# Shaping a minibinder against endoribonuclease YbeY

One leucine on a strand of endoribonuclease YbeY, from the Patescibacteria group, draws side chains from two helices of our 89-residue starting binder and from the loop between them. Around it lie hydrophobic patches edged with charged residues. All structures and binding effects here are model predictions, and experiments might show something different.

Target sequence: MKKSEETISIKNQTKGKLPSLPFENIKNKALGKKYELSLVFIGDKLSKRLNTQYRGKNSPTNILSFPLSEDSGEIFINYKLAEKQAKKYEREFSDFIGFLFIHGLIHLKGFEHSSRMEEQEDKIRKFFNL

Starting binder: DDELLRKAIRVLEELMKDPRVRRLYRRPKFSRLFREFEERFRRRRIPIDPELFIIRGDFFMRRLRRYVGSADVDKLYRSWRRHYRRAFR

That leucine is the target's Leu68. Every mutation is in the binder, and each variant is compared with the parent sequence, meaning the best design so far.

## Helix 4 and the target's strands

What does p.Ile55Tyr + p.Arg62Asp do? It is expected to reduce affinity. Tyr55 keeps the isoleucine's contact with the target's Val40 and also reaches Gln13, while position 62 only grazes the target's Ser9 before and after. No contact is lost, so the cause is unclear.

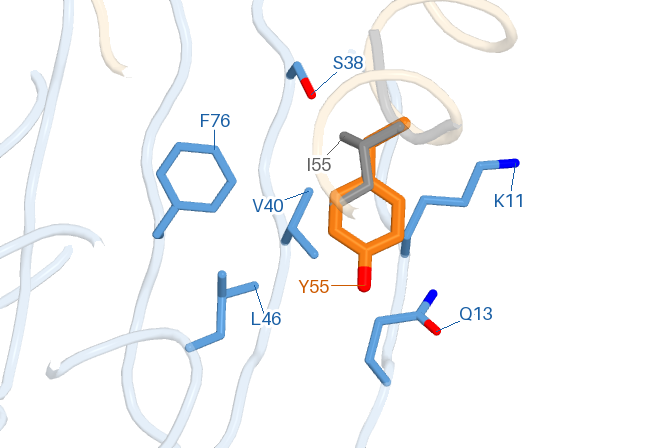
Close-up of p.Ile55Tyr near the target's Gln13 and Val40, with the old side chain gray, the new one orange and target residues blue. Dashes in these pictures mark polar contacts in a single prediction; the description keeps to bonds found in a majority of the models.

How does p.Glu51Tyr + p.Leu52Ile + p.Arg66Ser fare? Computed binding drops sharply. In the parent sequence, Glu51 pairs with the target's Arg49, Leu52 rests on its Leu50 and Phe76, and Arg66 pairs with its Glu5 and Glu36. The variant cannot be placed reliably, though removing charged partners at both ends of helix 4 is a plausible cause.

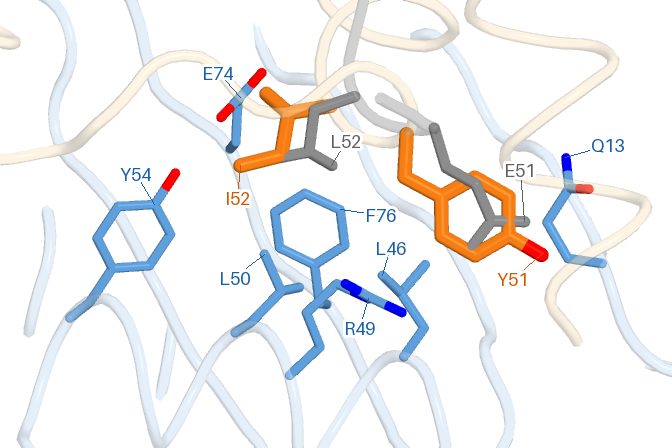
The mutations p.Glu51Tyr + p.Leu52Ile near the target's Arg49, Leu50 and Phe76.

What about p.Leu52Tyr + p.Arg63Lys? This variant is predicted to bind much worse. Tyr52 hydrogen-bonds to the target's Glu74 and still touches Phe76, but leaves Leu50. Lys63 stays against the target's Glu36 without the arginine's salt bridge to Asp71 or hydrogen bond to Ser72. One new polar bond apparently cannot repay these losses.

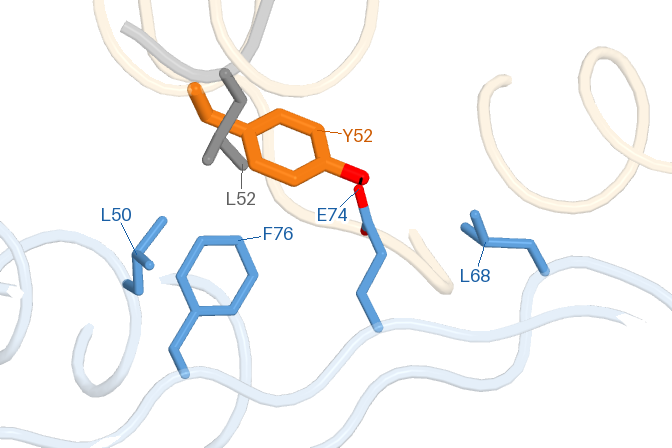
The mutation p.Leu52Tyr beside the target's Leu50, Glu74 and Phe76.

Where does p.Leu52Ile + p.Asp58Glu + p.Ser70Glu take us? Computed binding goes up, and this becomes the parent sequence. Ile52 holds the target's Leu50 and Phe76 and adds Leu46, suggesting that its branched shape suits this hydrophobic patch. Glu58 preserves the salt bridge to the target's Lys11, and binder position 70 has no steady contact. The three share the credit.

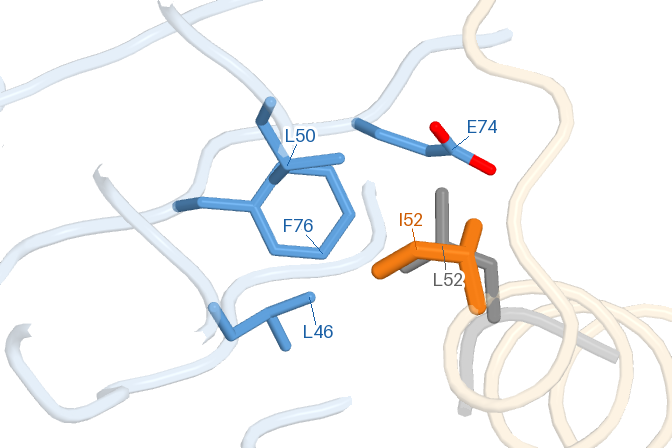
The mutation p.Leu52Ile among the target's Leu46, Leu50 and Phe76.

What follows from p.Pro47Met + p.Glu51Tyr + p.Glu58Leu? It is predicted to be very harmful. The mutations remove a proline seated on the target's Leu50 and Phe66, along with the acids paired with its Arg49 and Lys11. No trustworthy pose emerges. Both variants carrying Tyr51 behave this way, which casts suspicion on it without isolating it.

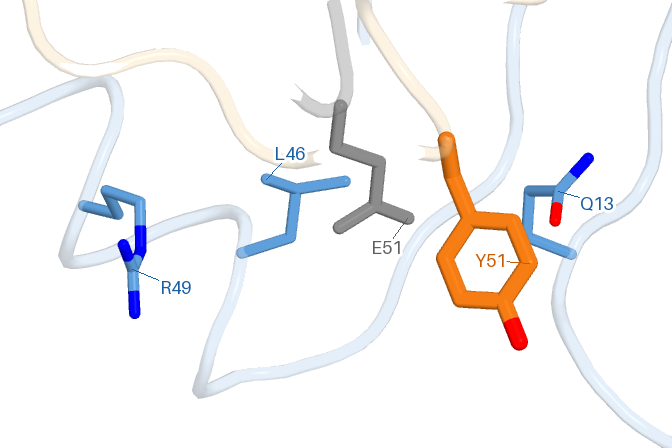
The mutation p.Glu51Tyr near the target's Gln13, Leu46 and Arg49.

## Helix 3 and the connecting loop

What happens with p.Arg32Glu + p.Glu36Lys? The pair is expected to reduce affinity. The binder's Arg32 forms salt bridges with the target's Glu70 and Asp71, and the binder's Glu36 touches Ser69 and bonds to the backbone of that Glu70. Neither replacement makes steady contact. Lysine might seem suited to this acidic stretch, but a complementary charge need not find a partner.

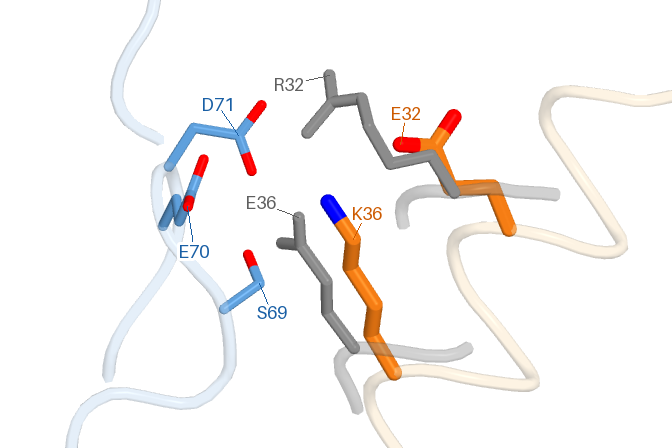
The mutations p.Arg32Glu + p.Glu36Lys opposite the target's Ser69, Glu70 and Asp71.

How does p.Arg40Leu + p.Ile48Val compare? It is expected to enhance affinity and is carried forward as the parent sequence. Leu40 gives up the arginine's contact with the target's Ser69 but stays on Leu68, a natural hydrophobic match. Val48 retains the backbone hydrogen bond to the target's Gln53. The binder's Glu36 also trades its bond with the target's Glu70 for bonds to Ser69 and Ser72, so the gain may be partly indirect.

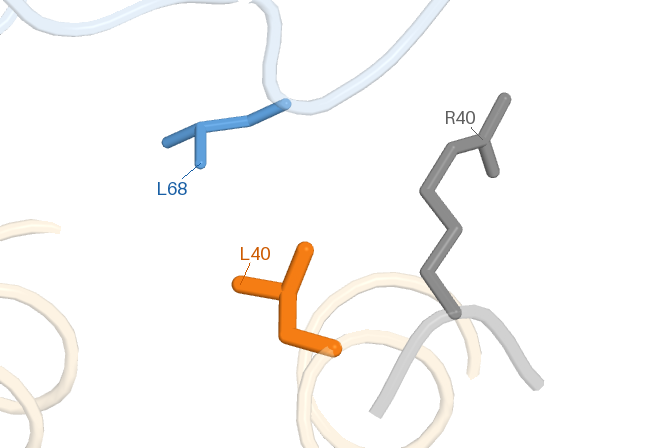
The mutation p.Arg40Leu beside the target's Leu68, with the old binder overlaid on the new pose.

What is the effect of p.Met16Arg + p.Arg43Lys + p.Asp49Ser? Computed binding falls steeply. Lys43 loses the arginine's hydrogen bond to the backbone of the target's Leu68, and Ser49 merely brushes the target's Arg49, where aspartate makes a salt bridge. Position 16 has no steady contact. The loop probably misses its polar anchors.

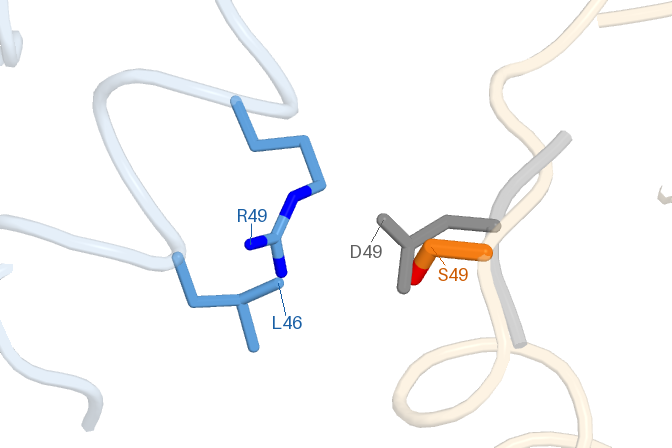
The mutation p.Asp49Ser near the target's Leu46 and Arg49.

And p.Glu39Arg + p.Leu40Tyr + p.Val48Ile? The variant is predicted to bind far worse. Yet Tyr40 still lies on the target's Leu68, Ile48 keeps the backbone bond to Gln53, and position 39 has no lasting contact either way. The contacts leave this large drop unexplained.

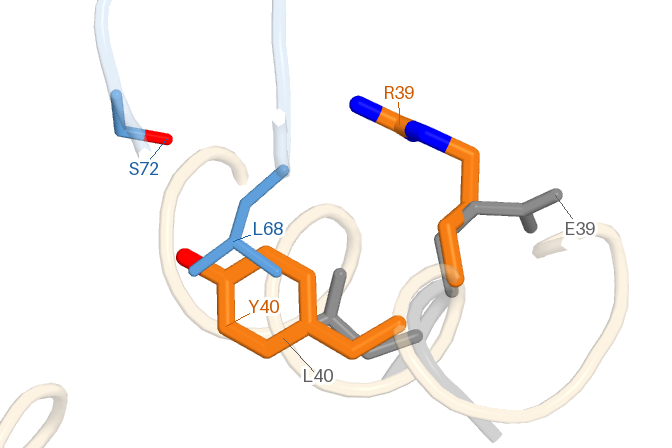
The mutations p.Glu39Arg + p.Leu40Tyr near the target's Leu68 and Ser72.

What comes of p.Leu40Val + p.Arg43Glu + p.Arg45Pro? It is expected to reduce affinity greatly. Val40 still meets the target's Leu68, and position 45 only skims Tyr54 as before. Glu43, whose carboxylate cannot donate a hydrogen bond, loses the link to the Leu68 backbone. Both variants replacing Arg43 fare badly, suggesting that this link matters.

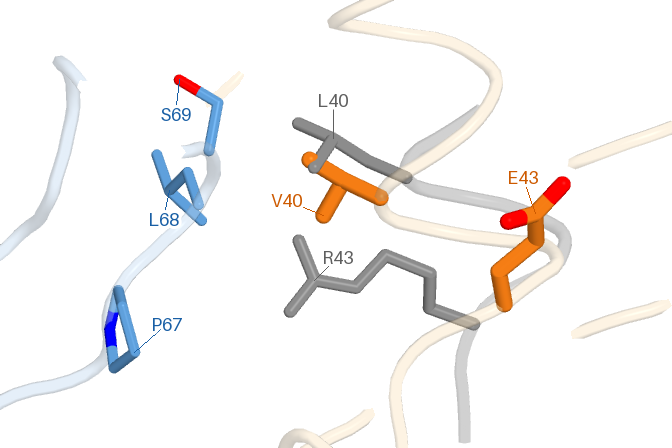
The mutations p.Leu40Val + p.Arg43Glu alongside the target's Pro67, Leu68 and Ser69.

What does p.Glu36Asn + p.Phe41Tyr bring? The change is predicted to be harmful. Asn36 escapes the like charge of the target's Asp71 and bonds to the Leu68 backbone, but abandons Ser69 and Ser72. Position 41 makes no steady contact. The serine bonds may be worth more than the repulsion costs.

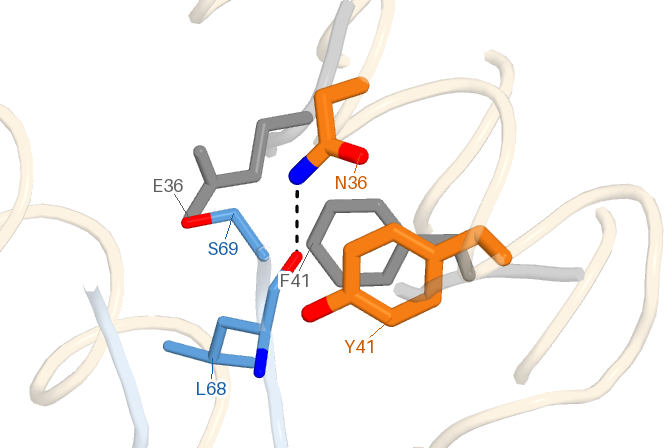
The mutations p.Glu36Asn + p.Phe41Tyr near the target's Leu68 and Ser69, with the old binder overlaid on the new pose.

## In and around the contact surface

How does the binder take p.Phe60Leu + p.Arg81Leu? Computed binding goes down. Neither position touches the target steadily, but the binder's Glu36 loses its hold on the target's Ser69 and Ser72. Perhaps changes within the binder shift how helix 3 is presented.

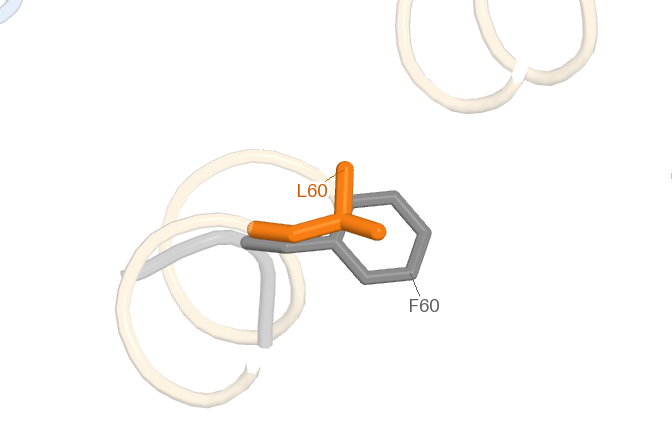
The mutation p.Phe60Leu, with no target residue close enough to draw.

Where does p.Leu40Met + p.Pro47Tyr + p.Arg66Lys land? It is predicted to bind much worse. Met40 stays on the target's Leu68, and Lys66 keeps the bonds to its Glu6 and Glu36, though not to the Ser4 backbone. Tyr47 leaves the target's Leu50 and Phe66 for Gln53 and Tyr54, and the binder's Val48 loses its backbone bond. Proline's rigid ring may be what keeps this loop seated.

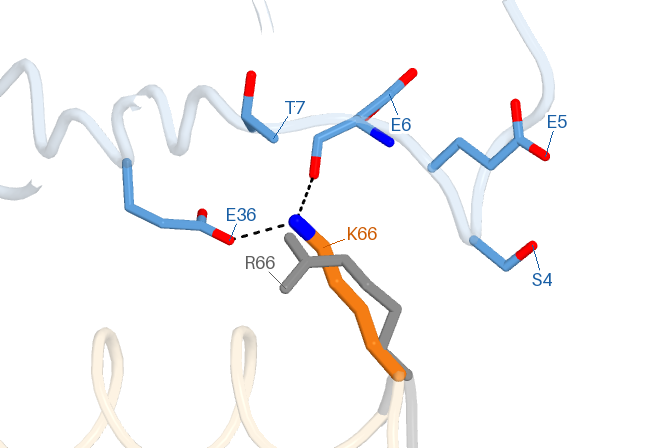
The mutation p.Arg66Lys near the target's Ser4, Glu6 and Glu36.

What should we expect of p.Leu40Ala + p.Phe41Tyr + p.Arg45Pro? The combination is predicted to be harmful. Ala40 hardly reaches the target's Leu68, Tyr41 makes no steady contact, and Pro45 settles against the target's Tyr54. That added contact may not make up for the hydrophobic cover lost at position 40.

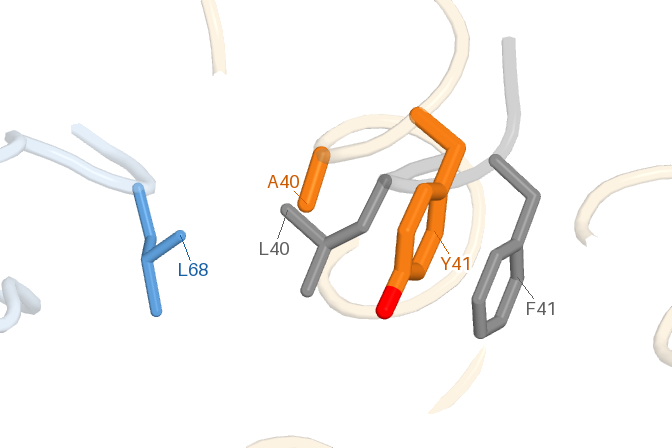
The mutations p.Leu40Ala + p.Phe41Tyr near the target's Leu68.

What about p.Met16Arg + p.Tyr77Trp? Computed binding declines. Neither position contacts the target steadily, yet the binder's Glu36 loses its bond to Ser72, and its Arg66 loses the bond to the Ser4 backbone. An indirect effect through the binder's fold is possible.

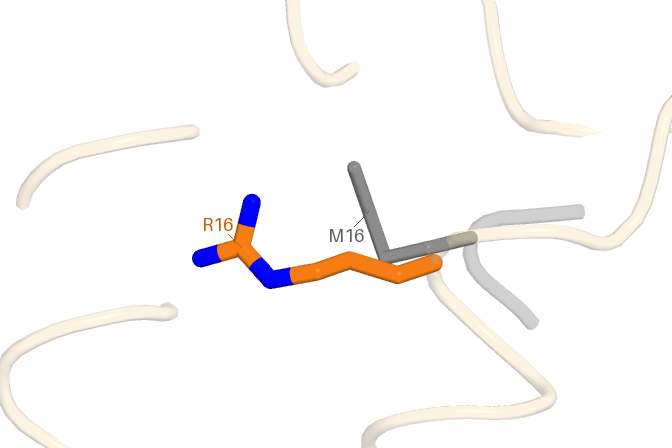
The mutation p.Met16Arg, with the old binder overlaid on the new pose and no target residue close enough to draw.

How does p.Leu40Val + p.Glu58Ile + p.Arg63Lys turn out? It is expected to reduce affinity substantially. Ile58 touches the target's Lys11 but cannot form a salt bridge. Val40 and Lys63 keep their contacts with the target's Leu68 and Glu36, respectively, while the binder's Glu36 loses both serine bonds. The missing polar links are a likely cause, though no single mutation can be blamed.

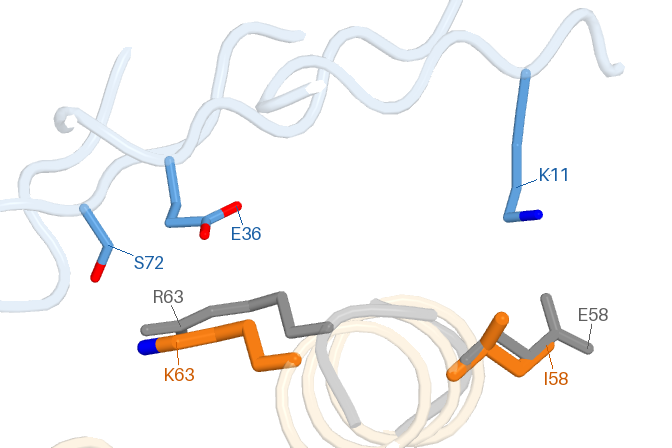
The mutations p.Glu58Ile + p.Arg63Lys near the target's Lys11, Glu36 and Ser72.

What results from p.Leu40Ser + p.Ile55Leu + p.Arg66Glu? This variant is predicted to bind worse. Ser40 scarcely touches the target's Leu68, and Leu55 keeps Val40 but exchanges Phe76 for Gln13. Glu66 rests on the target's Lys3, giving up the backbone bonds to Ser4 and Glu6 and the salt bridge to Glu36. The binder's Arg62 picks up that salt bridge, perhaps softening the loss.

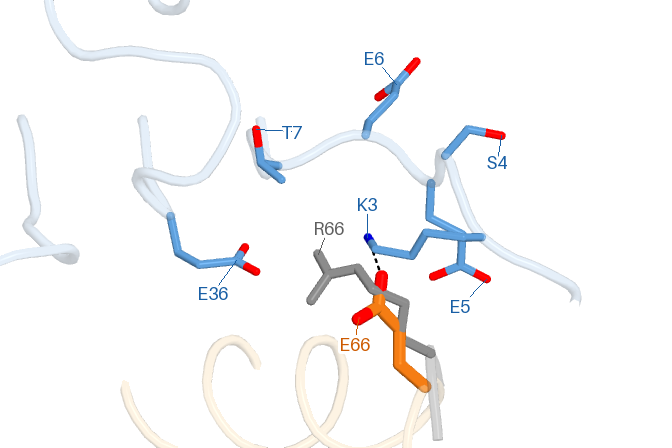
The mutation p.Arg66Glu near the target's Lys3, Ser4, Glu6 and Glu36.

## The interface as a whole

The best design carries p.Arg40Leu + p.Ile48Val + p.Leu52Ile + p.Asp58Glu + p.Ser70Glu. It is predicted to bind far better than the starting binder, with a confidently modelled interface.

Final binder: DDELLRKAIRVLEELMKDPRVRRLYRRPKFSRLFREFEELFRRRRIPVDPEIFIIRGEFFMRRLRRYVGEADVDKLYRSWRRHYRRAFR

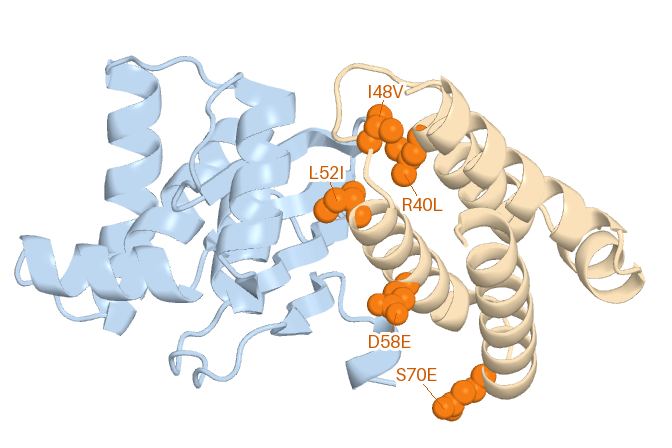
The whole final complex, with the target pale blue, the binder pale orange and side chains that differ from the start as orange spheres.

So what does this target want? The predictions favor a hydrophobic center: binder Leu40 on the target's Leu68, Pro47 on Leu50 and Phe66, Ile52 on Leu46, Leu50 and Phe76, and Ile55 on Val40 and Phe76. The binder's Phe59 spans the strands from Ser9 to Leu68, although no variant tests it.

Around that center, they favor acids at binder positions 49 and 51 for the target's Arg49, and at 58 for its Lys11. Binder arginines at 56, 62 and 66 meet the target's Glu74, Glu6 and Glu36, respectively. The binder's Arg43 bonds to the Leu68 backbone, and its Glu36 to Ser69 and Ser72.

Since mutations come in groups, the warnings are inferences. The predictions argue against tyrosine in place of the aliphatic residues or Pro47, very small side chains at position 40, removal of the paired acids, and lysine as a stand-in for interface arginines. They also suggest caution with residues that never touch the target, since changing these can unsettle bonds elsewhere.